# Side-chain recognition between a nanobody and a methyltransferase DNA-binding domain

The target, an Actinomycetes protein containing a methylated-DNA-[protein]-cysteine S-methyltransferase DNA-binding domain: MDSVTDRVVEVVDSIPEGRVMTYGAVARVAGTGARAVGRVLHDGGHDIPWWRVVDAGGRPYGAATEYVRKRFLEESTPLDVDRRGTVVNLATASWSPDERHA

The starting binder, a nanobody of 123 residues: QVQLVESGGALVQPGGSLRLSCAASGFTLRNYLTRWYRQAPGKEREWVAGISAILGLPMYEDSVKGRFTISRDDARNTVYLQMNSLKPEDTAVYYCAARNPFRHTSFGEYDYWGQGTQVTVSS

The predicted pose of the binder on its target:
């Protein structure tokens, strides 16, 4: 039995360095809704790359924290340098798993 | 007793193909995220491809996408990396690593690493 939590954890853990997924994209792959994805990440308890999940504007949870900014810099995640705060350039950083090779 | 063992590394010509295997003993790979890393001499280890645990979601570094295919055979407890259209820059020692995403481990740390298999692409 796969819980919603387990599916979300697995999808988020798969996101590569320097790439991101939106909450909606994670939800689609995990077979759930975007609010459920947000709840799983907010509740914590999993050591997964939660900062690689962003909203439609490219902002991760905690986008104002130095921790998140440091992670993106270390991972060479494309940022939108014309926007205030830590905003990911979705055009270049968005990622999806290749489902044909599971 | 618990280990990952890579195999299949060889010397091949540019444009050639190889299939690497990562066989696990003592634990079930289906419960683990498995990733292939590679390290060329004088360079840092870099990720190449991976496959998620239960869902089996494949992932690829951009430079290998379309050329490499990762798969898992649950019955043989083995992950494969099919490498096509090989280039000299693919020359490296290839390592497989496994982590259980459902247990408390530090992010970026793997529970098991193989010892590596040498891939050399040269004319």
């Amino acid at each position: 039995m796969d819980s919603v939590t387990d599916r979300v954890v697995e999808v988020v853990d798969s996101i590569p360095e320097g790439r991101v997924m939106t909450y909606g994209a994670v939800a689609r792959v995990a077979g759930t809704g975007a609010r459920a994805v947000g709840r799983v990440l907010h509740d914590g308890g999993h050591d997964i790359p939660w900062w690689r999940v962003v909203d439609a504007g490219g902002r991760p949870y905690g986008a104002a924290t130095e921790y998140v900014r440091k992670r993106f810099l270390e991972e060479s995640t494309p940022l939108d340098v014309d926007r205030r705060g830590t905003v990911v350039n979705l055009a270049t950083a968005s990622w999806s798993p290749d489902e044909r090779h599971a | 007793q618990v280990q990952l063992v890579e195999s299949g590394g060889a010397l091949v010509q540019p444009g050639g193909s190889l299939r690497l295997s990562c066989a696990a003993s003592g634990f079930t790979l289906r419960n683990y995220l498995t990733r292939w890393y590679r390290q060329a001499p004088g360079k840092e280890r870099e990720w190449v491809a991976g496959i998620s645990a239960i869902l089996g979601l494949p992932m690829y570094e951009d430079s290998v996408k379309g050329r490499f295919t990762i798969s898992r055979d649950d019955a043989r407890n083995t992950v494969y990396l099919q490498m096509n259209s090989l280039k000299p820059e693919d020359t490296a020692v290839y390592y497989c690593a496994a982590r259980n995403p459902f247990r408390h481990t530090s992010f970026g740390e793997y529970d098991y690493w193989g010892q590596g298999t040498q891939v050399t692409v040269s004319s």

The site is largely acidic. A helix near the target's N-terminus presents D6, E10, D13 and S14, with V9 and V11 offering nonpolar surface. The target also contributes a patch made of D47, I48, P49 and W51, and a C-terminal segment running from W95 to H101. The nanobody's CDR2 loop faces the helix and the C-terminal segment, while CDR3 faces the helix and the patch. Residues are numbered sequentially along each chain, without an antibody numbering scheme.

All structures and binding outcomes described here are computed, not measured. Each mutant is built on and compared with the template, meaning the best design so far, which at first is the starting binder. Substitutions always refer to the binder.

1. The R99N mutant is predicted to bind more weakly than the template. In CDR3, R99 forms a salt bridge with target D13. Asparagine is shorter and uncharged, and with it the binder cannot be placed reliably on the target. Loss of the charge pair is the likely cause, although there are no dependable new contacts to inspect. The template keeps R99.

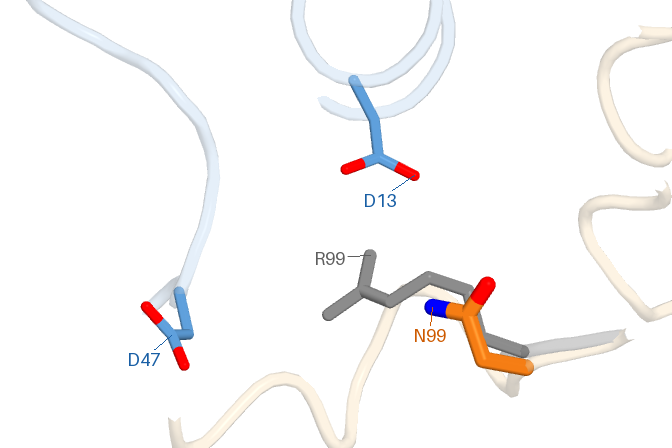
R99N is laid onto the template's pose, with the old side chain in gray, the new one in orange and target D13 and D47 in blue. Only one of the repeated predictions is pictured each time, with dashes for its possible hydrogen bonds; the text follows the consensus of the predictions, so the two can differ.

2. F107D is predicted to be unfavorable for binding. F107, also in CDR3, lies against target D47, I48, P49, W51 and R52, and its backbone forms a hydrogen bond to D47. The mutant has no well-defined binding mode. Aspartate would remove a broad nonpolar surface and bring a negative charge close to target D47, either of which could account for the result. The substitution is dropped.

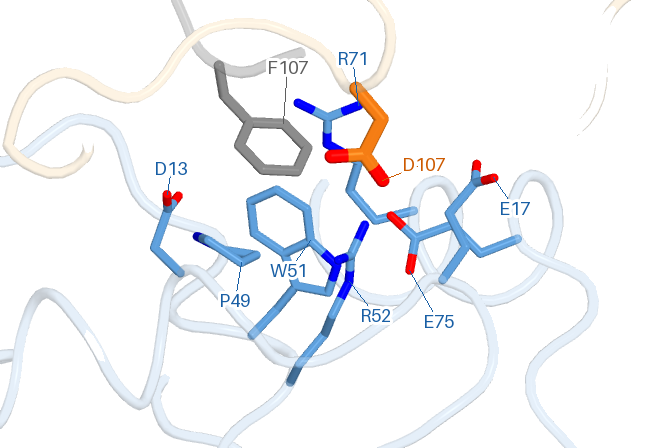
F107D is laid onto the template's pose near target P49, W51 and R52.

3. With S106P+F107P in the binder, predicted affinity rises sharply. Both of these CDR3 positions give up their backbone hydrogen bonds to target D47. P106 only grazes that residue, while P107 rests on target D47, I48 and W51. Elsewhere in the loop, R99 gains a hydrogen bond to the backbone of target D47, and H104 exchanges its bond to the backbone of target G45 for one to D47. Binder S52 and F102 lose their packing against target E10. The prolines may stiffen CDR3 in a shape that suits the patch, but their separate contributions are unknown. The double mutant becomes the template.

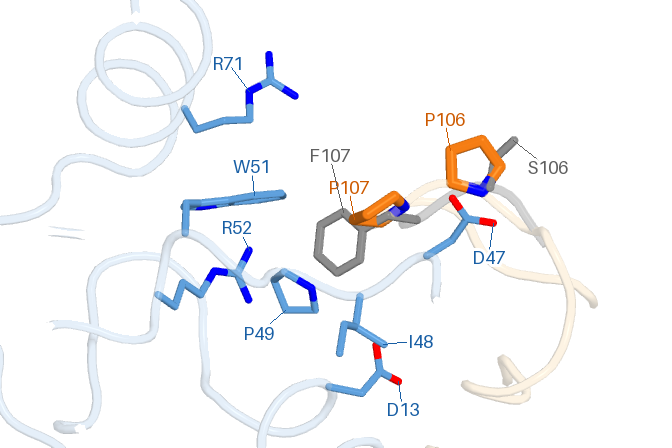
S106P+F107P is shown with target residues including D47, I48, P49 and W51.

4. Against the target, the A53G mutant is predicted to perform better than the template. A53 in CDR2 touches target E10 and forms a backbone hydrogen bond to it, whereas G53 makes only marginal contact. Packing appears elsewhere, between binder L55 and target R7 and between binder P101 and target V9. Removing the methyl group, or allowing backbone angles that favor glycine, may let the binder settle more closely along the helix. G53 is carried forward.

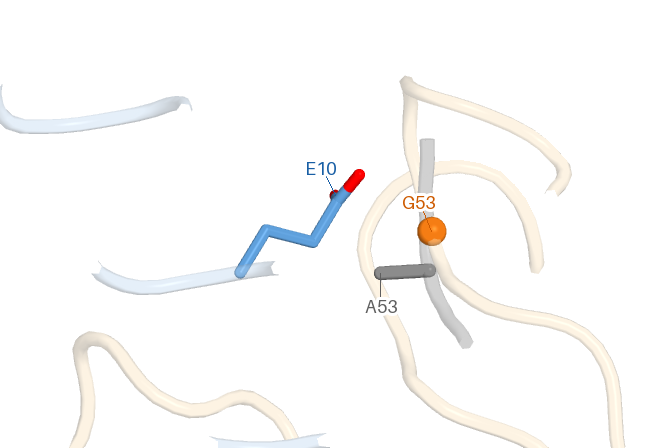
A53G is shown beside target E10.

5. For R35L, the computed verdict on binding is strongly unfavorable. In the template, R35 of CDR1 donates a hydrogen bond to the backbone of target S14 and forms a salt bridge with target E17. Leucine can do neither, and the prediction no longer settles on a trustworthy complex. This part of the site appears to need a long, positively charged donor, and R35 stays.

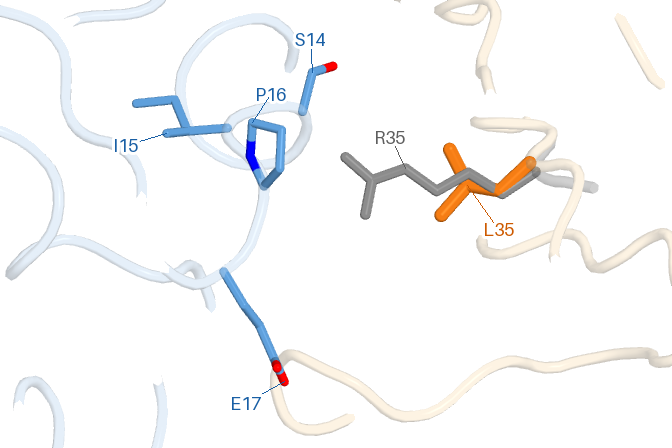
R35L is shown with target S14, I15, P16 and E17.

6. The I54Y mutant and the template are predicted to bind about equally well. In CDR2, I54 leans on target M1, and the tyrosine leans on target D2 instead. The backbone hydrogen bond to target E10 is present with either residue. The main chain may therefore matter more at this position than the side chain, which simply changes partners at the target's N-terminus. The template retains I54.

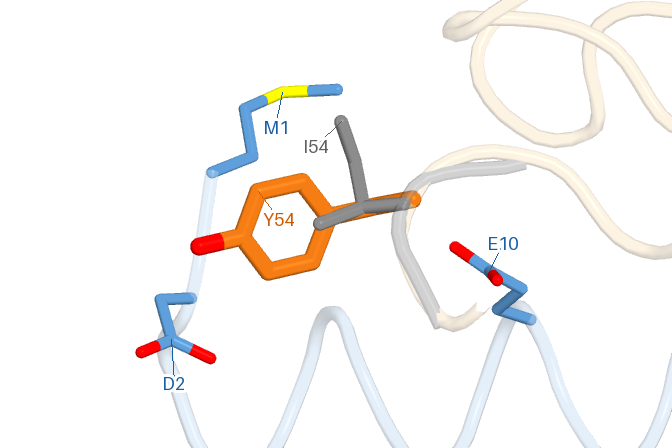
I54Y is shown with target M1, D2 and E10.

7. G53I is predicted to be very unfavorable for binding. Where glycine hardly meets target E10, I53 forms a backbone hydrogen bond to it. Binder I54 also gains packing against target D6 and E10, and binder R35 gains a hydrogen bond to the backbone of target D13, while binder P101 loses touch with target V9. These contacts do not explain so large a setback. A bulky, branched residue may strain the turn of CDR2, which would agree with the advantage of glycine over alanine. G53 is kept.

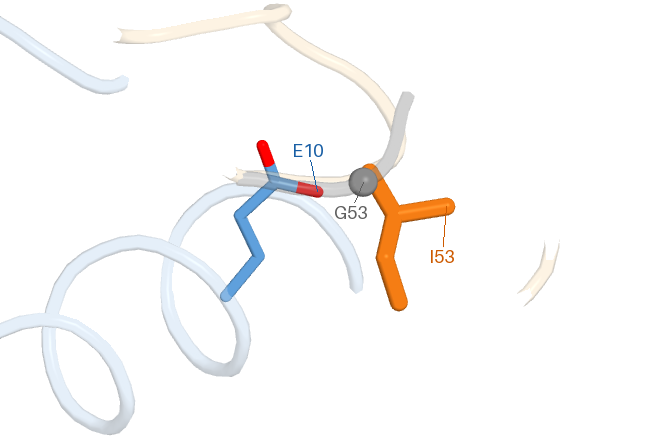
G53I is shown next to target E10.

8. When P101S is introduced, predicted affinity holds. P101 in CDR3 sits against target V9 and D13. Serine gives up V9 but stays against D13 and adds a hydrogen bond to it. Farther away, binder Y60 loses its packing on target D98. The new polar contact plausibly offsets the lost packing, and with no clear gain the template is unchanged.

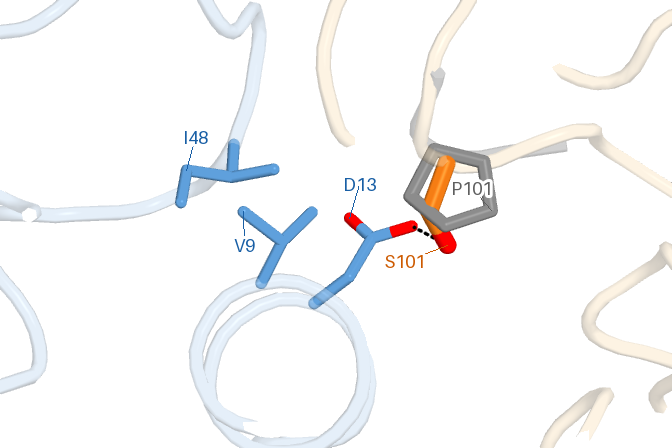
P101S is shown with target V9, D13 and I48.

9. The G53S mutant performs far worse than the template in the prediction. Serine forms hydrogen bonds to target E10 through both backbone and side chain, replacing the faint contact of glycine, so the contacts alone would suggest an improvement. Yet alanine, isoleucine and serine all fall behind glycine despite their different sizes and polarities. The simplest inference is that this turn accommodates any side chain poorly, at a cost that a hydrogen bond does not repay. The template keeps its glycine.

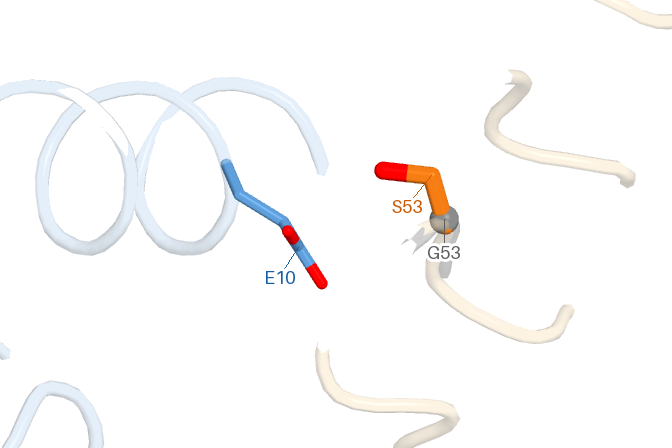
G53S is shown with target E10.

10. For G56T, the computed verdict is neutral. G56 in CDR2 only brushes target E10 and H101, and threonine retains just the light contact with E10. Little is made or broken. Unlike binder position 53, this position seems to have room for a branched side chain, so glycines in the same loop need not be equally sensitive. The substitution is not carried forward.

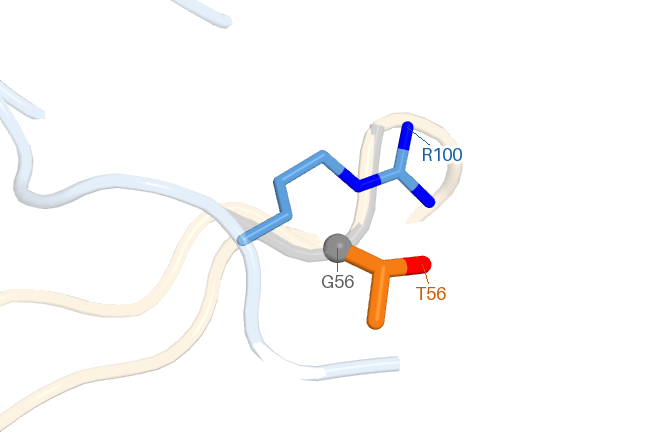
G56T is shown near target R100.

11. The H104R mutant is expected to bind about as well as the template. The hydrogen bond from H104 in CDR3 to target D47 gives way to a salt bridge and packing with the same aspartate, while binder Y60 ceases to lie against target D98. Either side chain offers the carboxylate a suitable partner. A charge pair need not improve on a hydrogen bond, since charged groups are costly to withdraw from water. H104 remains.

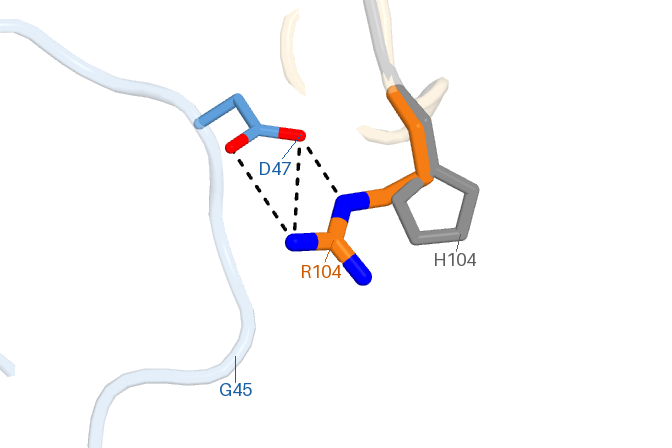
H104R is shown with target G45 and D47.

12. R35L+F102L is predicted to be strongly unfavorable for binding. In the template, binder R35 engages target E17 and the backbone of S14, while F102 in CDR3 covers target D6 and V9. No reliable arrangement emerges for the double mutant. Because R35L alone causes a large loss on this same template, it is enough to account for the result, and the effect of F102L cannot be judged. Neither substitution is kept.

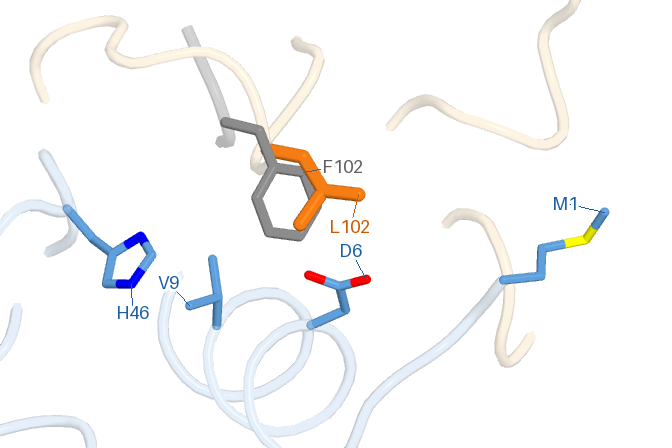
F102L is shown with target M1, D6, V9 and H46.

13. With F102Y+P107W in the binder, predicted affinity falls steeply. Y102 preserves the packing against target D6 and V9 and adds a hydrogen bond to the backbone of D6. W107 touches the same target residues as the proline, namely D47, I48, P49 and W51. However, binder L55 loses target R7, binder P101 loses target V9, and binder R35 comes close to the like charge of target R52. The larger side chains may shift the binder's seating, or CDR3 may miss the rigidity of proline. Neither substitution can be blamed individually, and both are dropped.

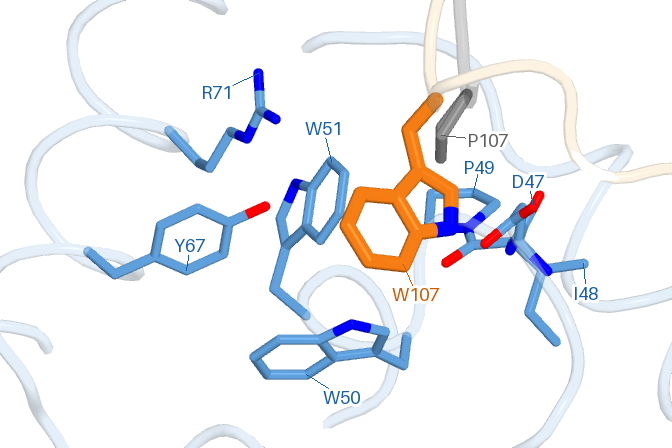
P107W is shown with target residues including D47, I48, P49 and W51.

14. Against the target, the L55F mutant is predicted to perform worse than the template. L55 in CDR2 fits against target R7 and E10, with a backbone hydrogen bond to E10. Phenylalanine keeps all of this and reaches target D6 as well, so no lost contact explains the decline. The rigid ring may fit the helix surface less comfortably than leucine does. The template retains L55.

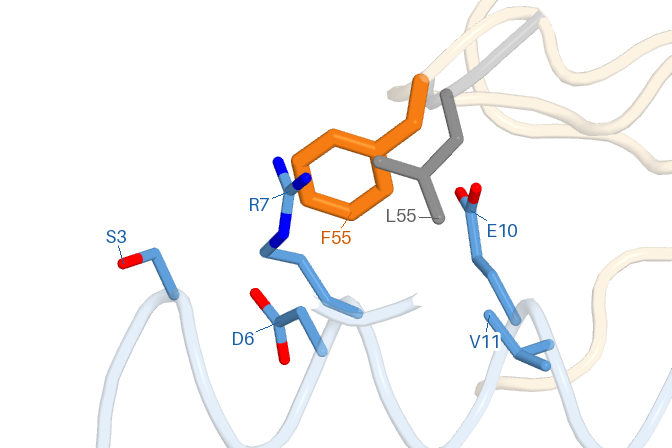
L55F is shown with target S3, D6, R7, E10 and V11.

15. For P58I, the computed verdict is strongly favorable. P58 in CDR2 pairs its backbone with that of target D98 and rests against D98 and H101. Isoleucine extends the backbone pairing to target E99 and packs against E99 and H101. Binder G56 now forms a main-chain hydrogen bond with target H101, binder I51 packs against that histidine, and binder L57 gains contact with target V11. Isoleucine has the amide hydrogen that proline lacks and favors an extended backbone, which probably helps CDR2 pair with the target's C-terminal strand. This mutant becomes the template.

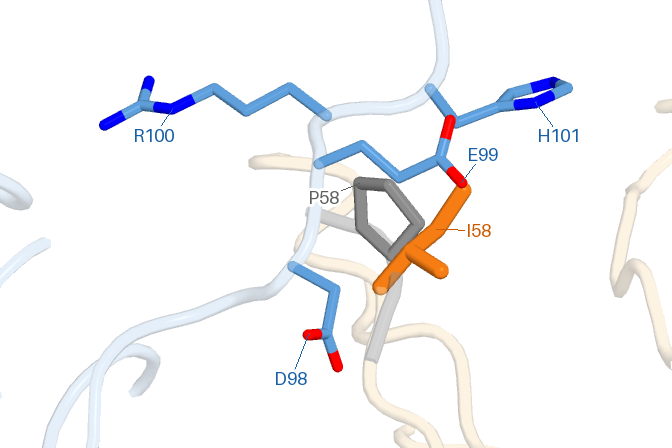
P58I is shown alongside target D98, E99, R100 and H101.

16. The L57D+R99L mutant is predicted to bind much more weakly than the template. Binder L57 nestles among target V11, V29, P97 and R100. Binder R99 packs and forms a salt bridge with target D13, and also donates a hydrogen bond to the backbone of target D47. The mutant's position on the target is left uncertain. One substitution puts a charge into a mostly nonpolar recess and the other removes a complementary charge, so both are plausible liabilities, though their shares are unknown. Neither is adopted.

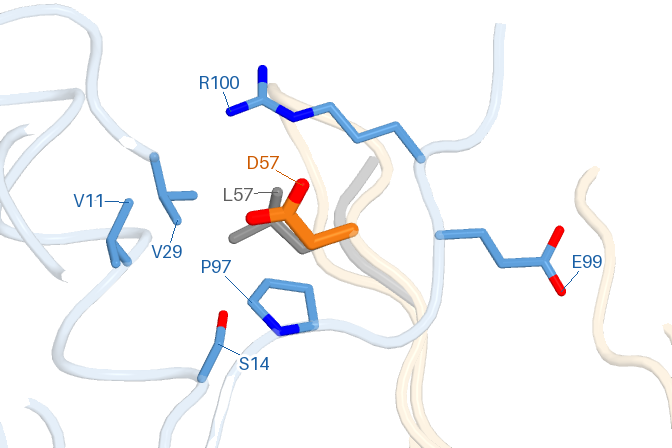
L57D is laid onto the template's pose among target residues including V11, V29, P97 and R100.

17. When S52G is introduced, predicted affinity falls. S52 in CDR2 lies against target E10 and forms a hydrogen bond to it, whereas glycine makes no lasting contact with the target. The hydroxyl group probably helps the neighboring backbone amides hold the glutamate. Adjacent binder positions thus have opposite preferences, with glycine favored at 53 and costly at 52. S52 stays.

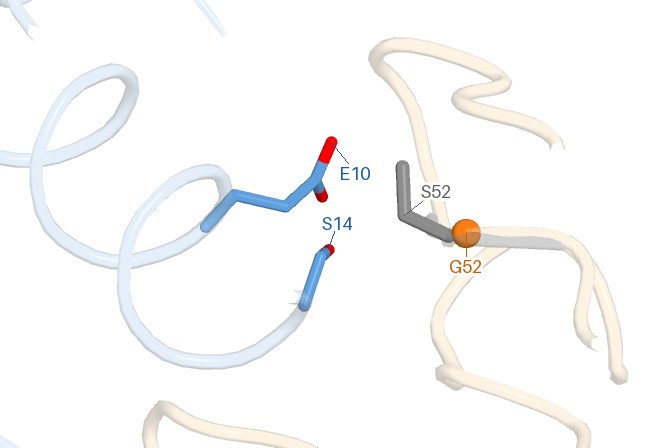
S52G is shown with target E10 and S14.

18. The R99S mutant performs worse than the template in the prediction. Serine scarcely reaches target D13, and both the salt bridge and the hydrogen bond to the backbone of target D47 disappear. Binder L33 gains packing against target D13, and binder Y60 gains a hydrogen bond to target E99, apparently without making up the loss. Together with R99N, this suggests that polarity is insufficient here without the reach and charge of arginine. R99 is retained.

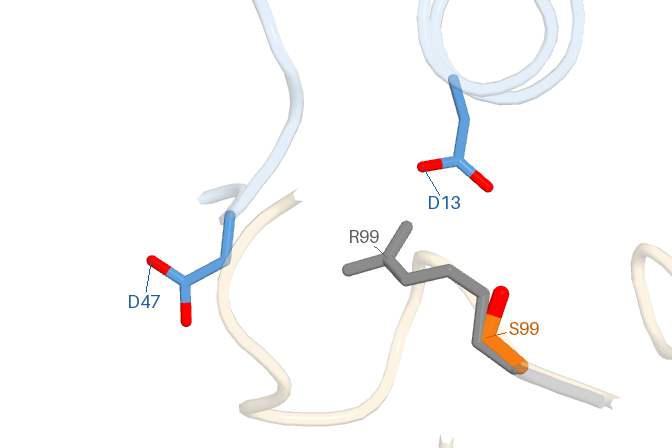
R99S is shown with target D13 and D47.

19. For I58A, the computed verdict is unfavorable. Alanine keeps the backbone pairing with target D98 but loses the pairing with E99 and the packing against E99 and H101. Binder I51 and G56 lose their contacts with target H101, and binder L57 loses target R100, although binder L55 gains a backbone hydrogen bond to H101. Since alanine also has an amide hydrogen, the benefit of P58I seems to involve more than removing proline. The branched side chain probably helps hold the strands in register, and I58 is kept.

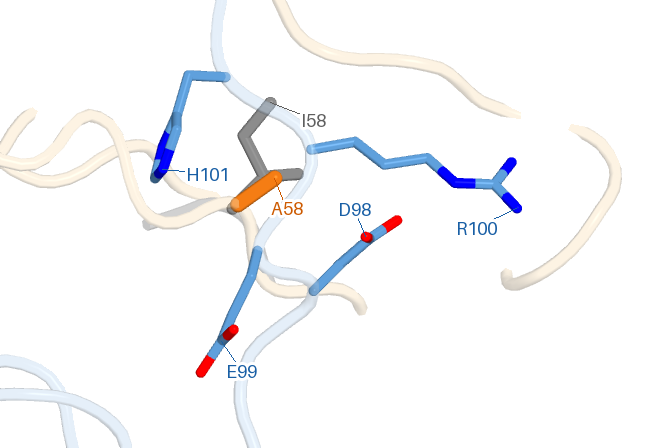
I58A is shown alongside target D98, E99, R100 and H101.

The best design of the series carries A53G+P58I+S106P+F107P. It is predicted to bind far better than the starting nanobody, and its interface is modelled with confidence.

Its sequence is: QVQLVESGGALVQPGGSLRLSCAASGFTLRNYLTRWYRQAPGKEREWVAGISGILGLIMYEDSVKGRFTISRDDARNTVYLQMNSLKPEDTAVYYCAARNPFRHTPPGEYDYWGQGTQVTVSS

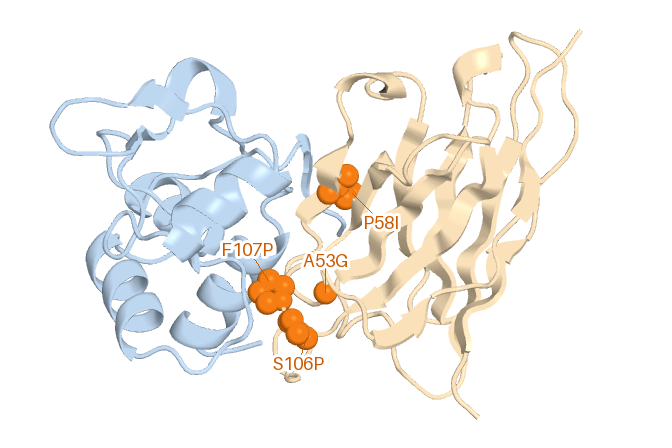
The whole final complex is shown with the target in pale blue, the binder in pale orange and the side chains that differ from the start as orange spheres.

The predictions favor a binder whose CDR2 both cradles target E10 and pairs with the target's C-terminal strand. In that loop they favor a serine hydroxyl at 52, glycine at 53, leucine over phenylalanine at 55 and isoleucine over proline or alanine at 58. Binder L57 occupies the nonpolar recess between helix and strand. Outside CDR2, they favor arginine at 35, reaching the backbone of target S14, and at 99, linking target D13 to the backbone of D47. Prolines at binder positions 106 and 107, favored as a pair, suit the patch around target I48 and W51.

Binder positions 54, 56, 101 and 104 tolerate the alternatives tried, with no predicted gain. The changes to avoid are replacing either key arginine with a shorter neutral residue, adding a side chain at 53, trimming those at 52 or 58, and placing an acid at 107. An acid at 57 and larger rings at 102 and 107 are also suspect, though seen only in double mutants. Against this target, predicted binding appears to depend more on loop shape and backbone pairing than on simply adding contacts.